# Editing a helical minibinder against a Puniceicoccaceae carrier domain

The binder covered a largely helical face of a carrier domain-containing protein from a Puniceicoccaceae bacterium. Exposed leucines on this face were bordered by aspartates and a pair of lysines.

Target sequence: MQIEEFIIQVEESLEGVPTGSIEPSTAFQELKEWDSLALLTLSDSIDIACGVLLKKNEIDSCLTVEALFELVKSKT

Starting binder, 90 residues: NSEELEEELREMVEDYGEDFMKDLRKEGLSEEEIKEAGEDFMEEYDNLRAAFEALEEEEEEDEEELEVRINLRAMRIALKQVKKKIRARQ

This is the structural model for those sequences.
Amino acid sequence: MQIEEFIIQVEESLEGVPTGSIEPSTAFQELKEWDSLALLTLSDSIDIACGVLLKKNEIDSCLTVEALFELVKSKT
Amino acid sequence: NSEELEEELREMVEDYGEDFMKDLRKEGLSEEEIKEAGEDFMEEYDNLRAAFEALEEEEEEDEEELEVRINLRAMRIALKQVKKKIRARQ
């Protein structure tokens, strides 16, 4: 999976975030759309798309979308 | 063993529930509303978890990754249902 496709997954997990507003450097956990439901939704989306089940502490450790993408790639 | 796994799953639910209540506090809900929402979340989670486990009885019960996945699914659906209920009251 390319990072552009991964970004779409992140955007779909964040209720109300504008399409195209997320970049690899985005600090997604600081967005107003980021909340406890977004965390669970993102974990589910990544599991479905990539077969990688991330827990809360693993997602919490990623400051940017690119860091999260690299973590997912390291597990595939 | 299943006892260690069940304890892990419960701690996970409690951790996410705490984050959910923190979210509601940031939104300005009263402590009474937050308490009610937390109770609703736990009730919906318990019901969903029991239903999902009944459906998955044919599979190996001690498969840890499957149990974690089911737990997260129940939490996500329960949290979404409670948030929808809160929004409908506003």

Binder helix 3 lay along target Leu37, Leu40 and Leu53, pairing basic side chains with target Asp35, Asp44 and Asp47. Binder helix 1 reached target Ser36, Lys55 and Lys56. All structures and outcomes were computed by structure prediction rather than measured. Each mutant was made from, and compared with, the current lead, initially the starting design.

## 1. E39K

Binder Glu39, in helix 2, had no persistent contact with the target. The predicted call for E39K was no difference, and the edit was not kept. Lys39 also stayed clear of the target, which probably explains why the charge reversal was tolerated.

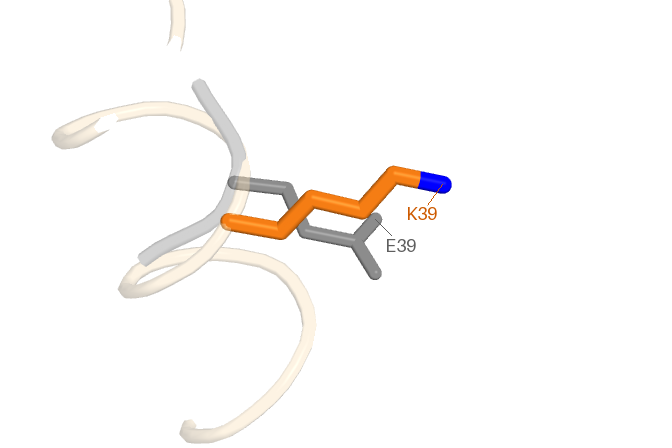
E39K, with no target residue near enough to draw; close-ups show old side chains in gray, new ones in orange and target residues in blue. Only one of the repeated predictions is pictured each time, with dashes for its possible hydrogen bonds; the text goes by what most predictions agree on, which may be fewer bonds.

## 2. D19Q, D23R and L72R

In the binder, Asp19 formed a salt bridge with target Lys56, Asp23 hydrogen-bonded to target Ser36 while lying near target Asp35, and Leu72 rested against target Leu53. Predicted affinity following these edits decreased sharply relative to the current lead. The mutant could not be placed reliably on the target. Lost polar pairings or a charge forced among leucines could each have contributed.

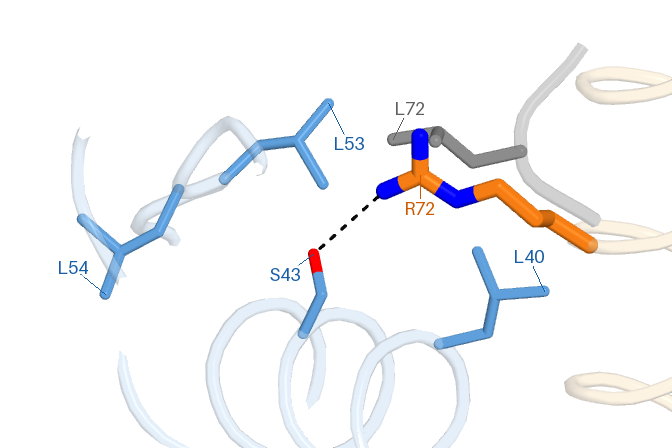
L72R with target Leu40, Ser43, Leu53 and Leu54.

## 3. D19A, L72M and R76L

Alongside binder Asp19 and Leu72, this mutant changed Arg76, which lay against target Leu40 and paired with target Asp44. Following the edits, modelled binding was essentially unaltered, so the lead stood. Ala19 only grazed the target, Met72 met target Leu40, and Leu76 touched target Leu40, Thr41 and Asp44. New nonpolar contact may have offset the lost salt bridges.

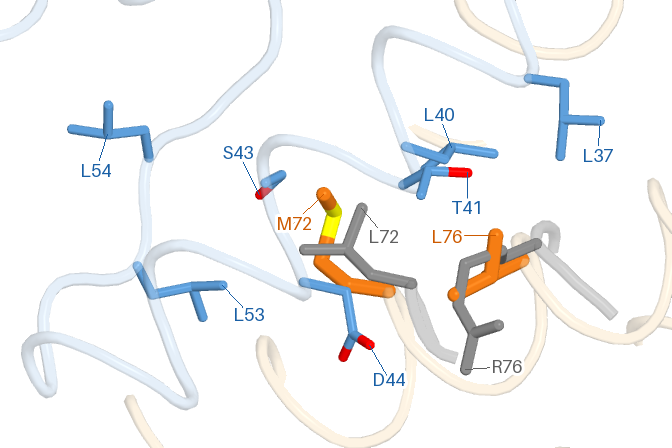
R76L and L72M with target residues including Leu40, Thr41, Asp44 and Leu53.

## 4. R76W, K80T and K83T

Binder Arg76 paired with target Asp44, while binder Lys80 and Lys83 both touched target Leu37, Lys83 also pairing with target Asp35. These changes decreased the binder's predicted affinity for the target. Trp76 hydrogen-bonded to target Thr41 and Thr83 still reached target Leu37, but Thr80 scarcely did. Losing the salt bridges to the target's aspartates plausibly outweighed the gains.

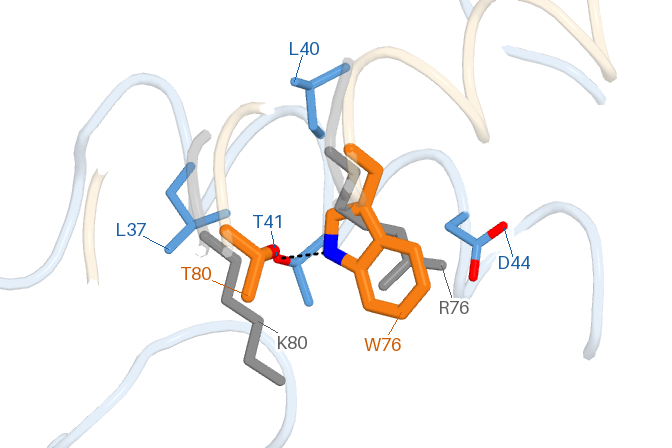
R76W and K80T with target Leu37, Leu40, Thr41 and Asp44.

## 5. F20W

Binder Phe20, in helix 1, only brushed target Ser36. For F20W, the computed call was worse. Trp20 made the same marginal contact, while binder Lys83 left target Leu37 and paired with target Glu15. The larger ring may have disturbed the binder's own packing, although the contacts did not establish this.

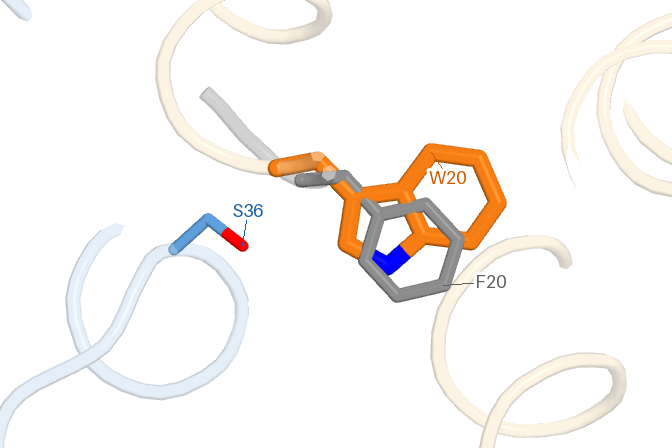
F20W beside target Ser36.

## 6. F20H and R69F

Binder Phe20 sat at the fringe of the interface, whereas binder Arg69 formed a salt bridge with target Asp47. With both replaced, expected affinity fell far below that of the current lead. No dependable binding arrangement emerged. Phenylalanine cannot complement a carboxylate, but the polar histidine might also have contributed.

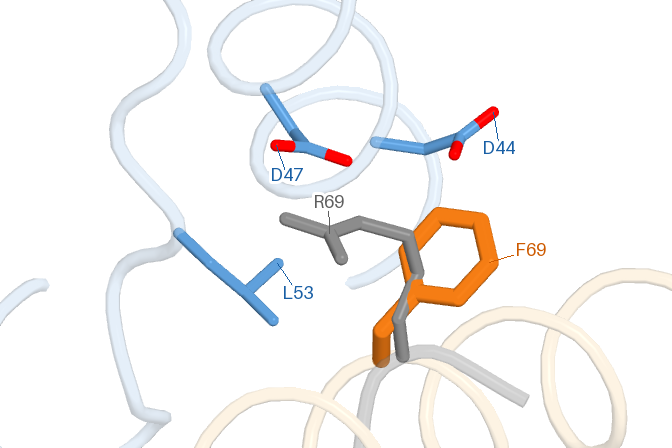
R69F with target Asp44, Asp47 and Leu53.

## 7. R69N

Here binder Arg69, the partner of target Asp47, was changed alone. Following R69N, predicted binding was greatly reduced. Asn69 hardly reached target Asp47 or Leu53, and binder Arg76 lost its packing against target Asp44. Both replacements at position 69 removed a long, positive side chain, suggesting that this acidic patch needed one.

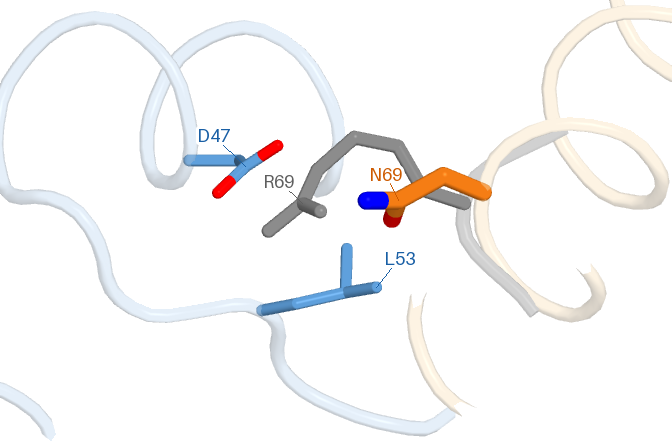
R69N with target Asp47 and Leu53.

## 8. D23K, E65Y and R76M

Binder Asp23 hydrogen-bonded to target Ser36, binder Glu65 skimmed target Leu53, and binder Arg76 paired with target Asp44. Together, the changes strongly decreased modelled affinity. The position of the bound mutant was uncertain. As in mutant 2, a basic residue at position 23 could not accept hydrogen bonds as aspartate did, though this edit was not isolated.

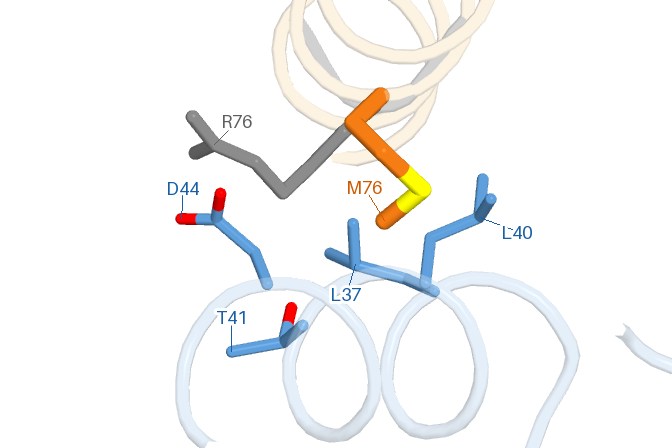
R76M, laid onto the earlier design's pose, with target Leu37, Leu40, Thr41 and Asp44.

## 9. E8L, D19R and K80V

Binder Glu8 and Asp19 paired with target Lys55 and Lys56, respectively, and binder Lys80 touched target Leu37. The predicted call was far worse. Val80 retained its contact, but Leu8 made no lasting one. Arg19 found a salt bridge with target Asp60 while bringing positive charge close to target Lys56. Leaving the target's lysines without these acidic partners was a plausible cause.

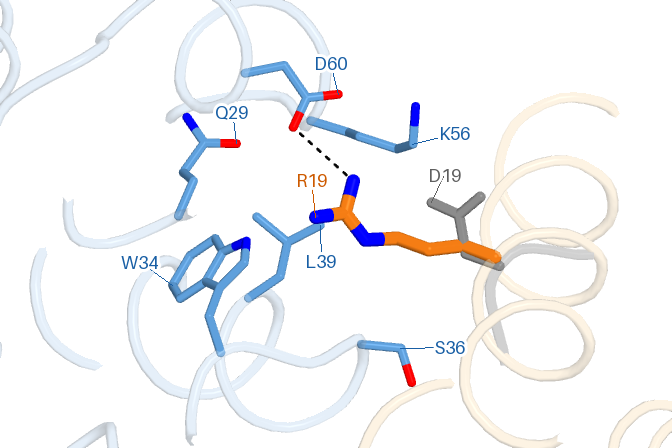
D19R with target residues including Ser36, Leu39, Lys56 and Asp60.

## 10. Y16F, D19Y and E65K

Binder Tyr16 lay against target Leu39, Leu40 and Lys56, hydrogen-bonding to the lysine's backbone. Binder Asp19 paired with that lysine, and binder Glu65 skimmed target Leu53. Predicted affinity following these edits increased, and the mutant became the current lead.

Phe16 gave up the hydrogen bond but contacted target Ser36 and Leu40. Tyr19 hydrogen-bonded to target Trp34 and covered target Asp35, Ser36 and Lys56. Lys65 settled against target Leu53 and hydrogen-bonded to the backbone of target Gly51. Broader coverage of the target's loops probably helped, but no single edit could be credited.

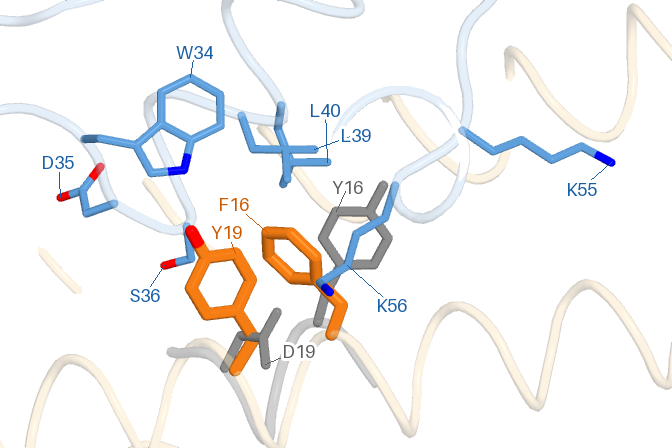
Y16F and D19Y with target residues including Trp34, Ser36, Leu40 and Lys56.

## 11. V68E

Binder Val68, in helix 3, nestled against target Leu53 and Lys55. Following V68E, computed binding was severely reduced. Glu68 made only faint contact with target Leu53, and binder Lys65 also lost its packing there. Despite the nearby lysine, a carboxylate seemed poorly suited to covering this nonpolar spot.

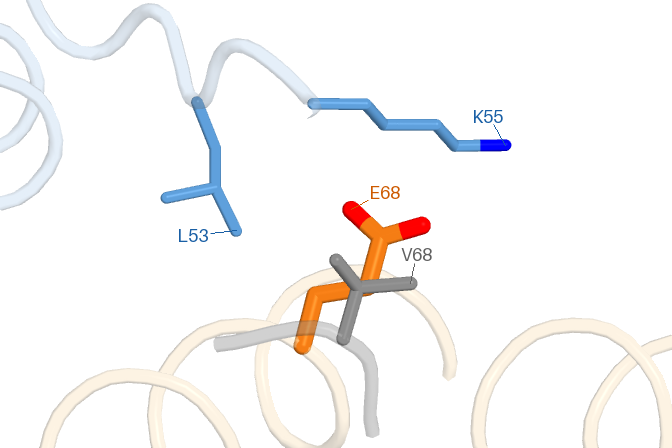
V68E with target Leu53 and Lys55.

## 12. E8K and R87A

In the current lead, binder Glu8 paired with target Lys55, and binder Arg87 with target Glu15. These changes decreased the binder's expected affinity. Lys8 faced the like charge of target Lys55, binder Met12 lost contact with that residue, and Ala87 had no stable partner. Repulsion or either lost salt bridge could have been responsible.

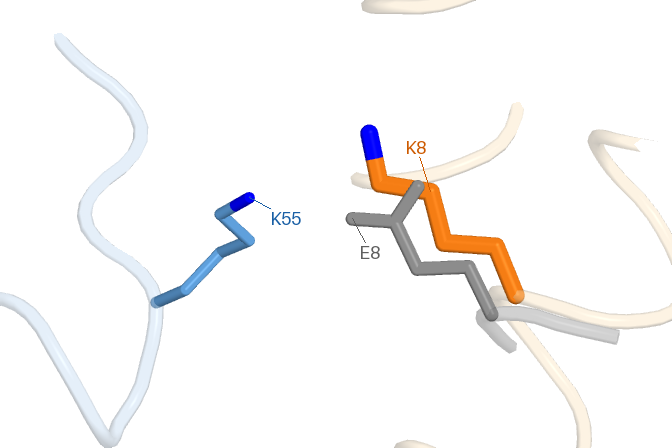
E8K beside target Lys55.

## 13. E8K and Y19F

Binder Glu8 paired with target Lys55, and binder Tyr19 hydrogen-bonded to target Trp34. The modelled call was worse. Phe19 made broad contact from target Trp34 to Lys56 but lacked the hydrogen bond. Lys8 again sat near target Lys55, which lost contact with binder Val68. The recurrence implicated E8K without clearing Y19F.

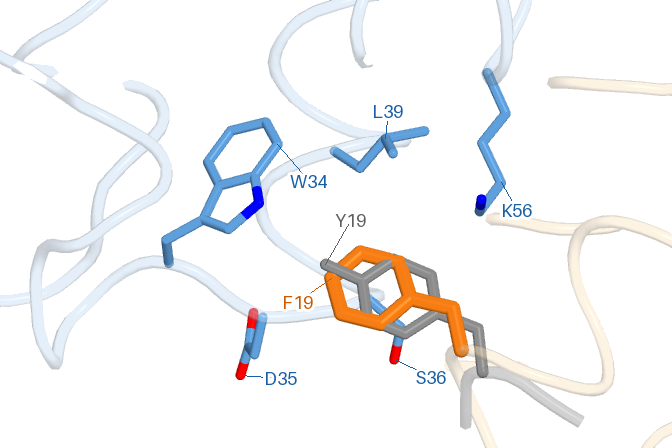
Y19F with target Trp34, Asp35, Ser36, Leu39 and Lys56.

## 14. D23N and R76F

Binder Asp23 hydrogen-bonded to target Ser36 and its backbone, while binder Arg76 contacted target Leu40 and Asp44. Relative to the current lead, predicted affinity decreased steeply. The mutant had no well-defined placement. Because an uncharged residue at position 76 had been tolerated in mutant 3, suspicion fell on losing the Asp23 carboxylate, although the phenyl ring could also have fitted badly.

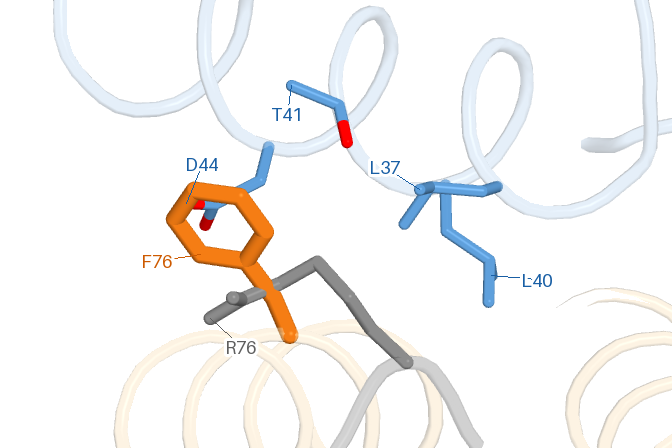
R76F with target Leu37, Leu40, Thr41 and Asp44.

## 15. Y19T

Binder Tyr19 spanned target Trp34, Asp35, Ser36 and Lys56. Following Y19T, predicted binding was greatly reduced. Of these, Thr19 reached only Lys56, and binder Asp23 and Val68 lost contact with target Asp35 and Lys55, respectively. A hydroxyl on a short side chain apparently could not replace the reach and surface of tyrosine.

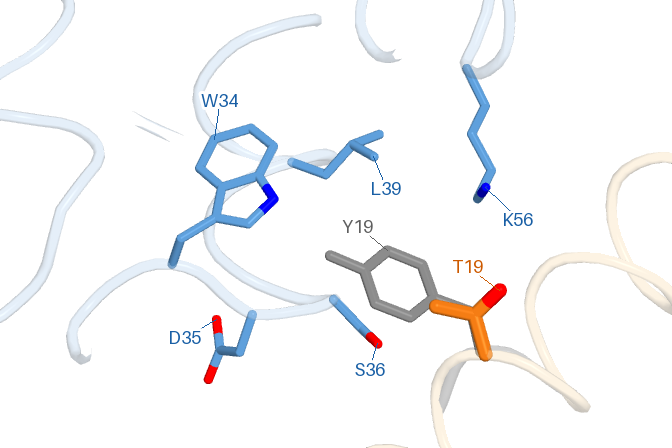
Y19T with target Trp34, Asp35, Ser36, Leu39 and Lys56.

## 16. Y19A, R73K and K80W

Besides the broadly engaged binder Tyr19, this mutant changed Arg73, which brushed target Asp44, and Lys80, which touched target Leu37. The changes decreased computed affinity. Ala19 only grazed target Ser36 and Lys56, Lys73 had no consistent contact, and Trp80 stayed against target Leu37. Loss of the tyrosine ring was a likely cause, though the contacts did not explain why the decline was smaller than with Y19T.

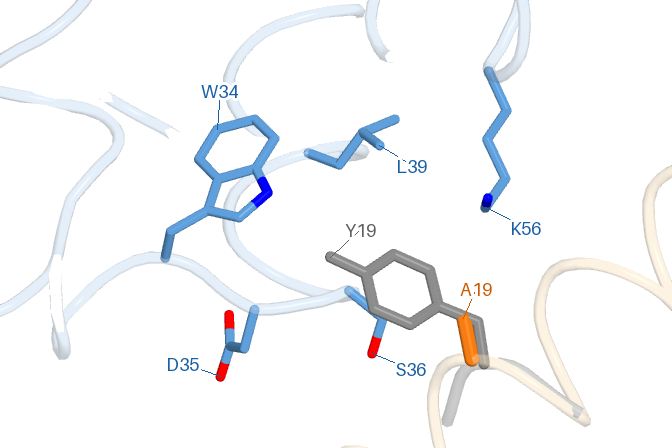
Y19A with target Trp34, Asp35, Ser36, Leu39 and Lys56.

## 17. L72M

Binder Leu72, in helix 3, rested against target Leu53. For L72M alone, the predicted call was better, and this mutant became the current lead. Met72 contacted target Leu40 instead, as it had in mutant 3. Its flexible, unbranched side chain probably fitted the middle of the leucine patch more closely, a benefit the accompanying edits may earlier have masked.

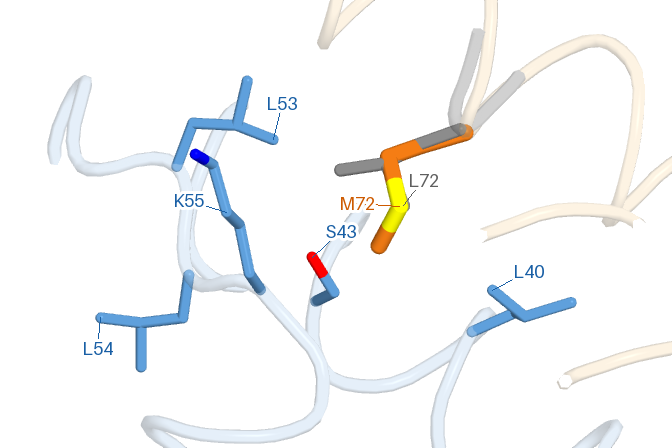
L72M with target Leu40, Ser43, Leu53, Leu54 and Lys55.

## 18. I70T

Binder Ile70, also in helix 3, had no sustained contact with the target. Modelled affinity following I70T decreased relative to the current lead. Thr70 made no contact either, so the interface offered no explanation. A smaller, polar residue may have loosened the binder's fold.

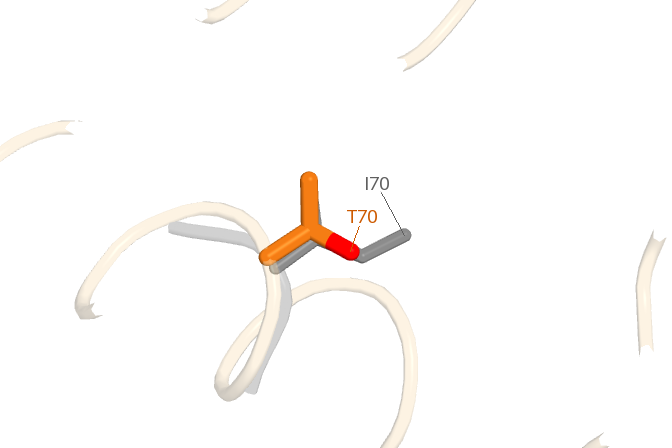
I70T, with no target residue near enough to draw.

## 19. F16Y and L79F

Binder Phe16 touched target Ser36, Leu39, Leu40 and Lys56, and binder Leu79 touched target Ser36 and Leu37. Following these edits, predicted binding was enhanced, and both were kept. Tyr16 restored the hydrogen bond to the backbone of target Lys56, while Phe79 extended onto target Leu40. Binder Asp15 gained a salt bridge with target Lys56, although binder Met75, Lys83 and Arg87 lost contacts. The hydroxyl, the larger ring or both may have supplied the gain.

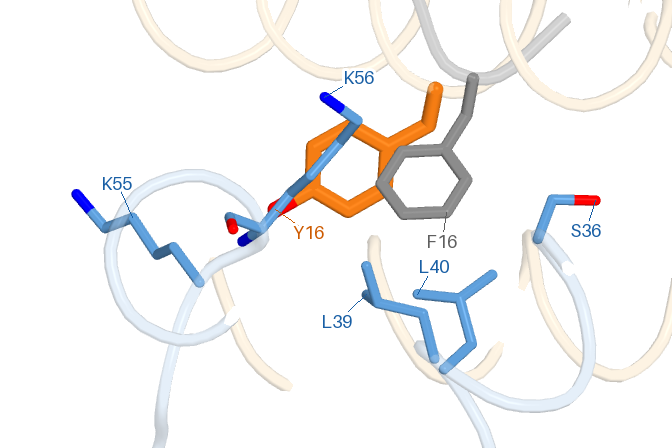
F16Y with target Ser36, Leu39, Leu40, Lys55 and Lys56.

## Final design

Mutant 19 was the best design overall, with a confidently modelled interface and predicted binding far better than at the start. Its net edits were D19Y, E65K, L72M and L79F, since position 16 had returned to tyrosine.

Final binder: NSEELEEELREMVEDYGEYFMKDLRKEGLSEEEIKEAGEDFMEEYDNLRAAFEALEEEEEEDEEKLEVRINMRAMRIAFKQVKKKIRARQ

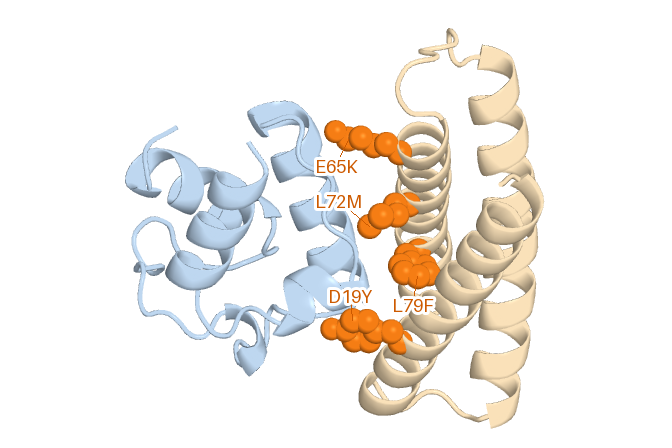
The final complex, with the target in pale blue, the binder in pale orange and side chains that differ from the start as orange spheres.

## What the target wanted from a binder

The predictions favored nonpolar cover for the target's leucines: binder Val68 on Leu53, Met72 on Leu40 and, less certainly, Phe79 across Leu37 and Leu40. On binder helix 1, they favored Tyr19 reaching target Trp34, with an aromatic residue at position 16 against target Leu40 and Lys56.

Around this center, they favored complementary charges, most clearly binder Arg69 opposite target Asp47. Combined edits gave weaker support for binder Glu8 opposite target Lys55, Arg76 opposite target Asp44, Lys83 opposite target Asp35 and Lys65 by the backbone of target Gly51. Binder Asp23 appeared worth keeping for its hydrogen bonds to target Ser36, despite the like charge nearby.

The predictions disfavored an acid at binder position 68, removal of the positive charge at 69, shrinking Tyr19, and positive charges facing the target's lysines. They also argued for retaining binder Phe20 and Ile70, even though these had little or no contact with the target.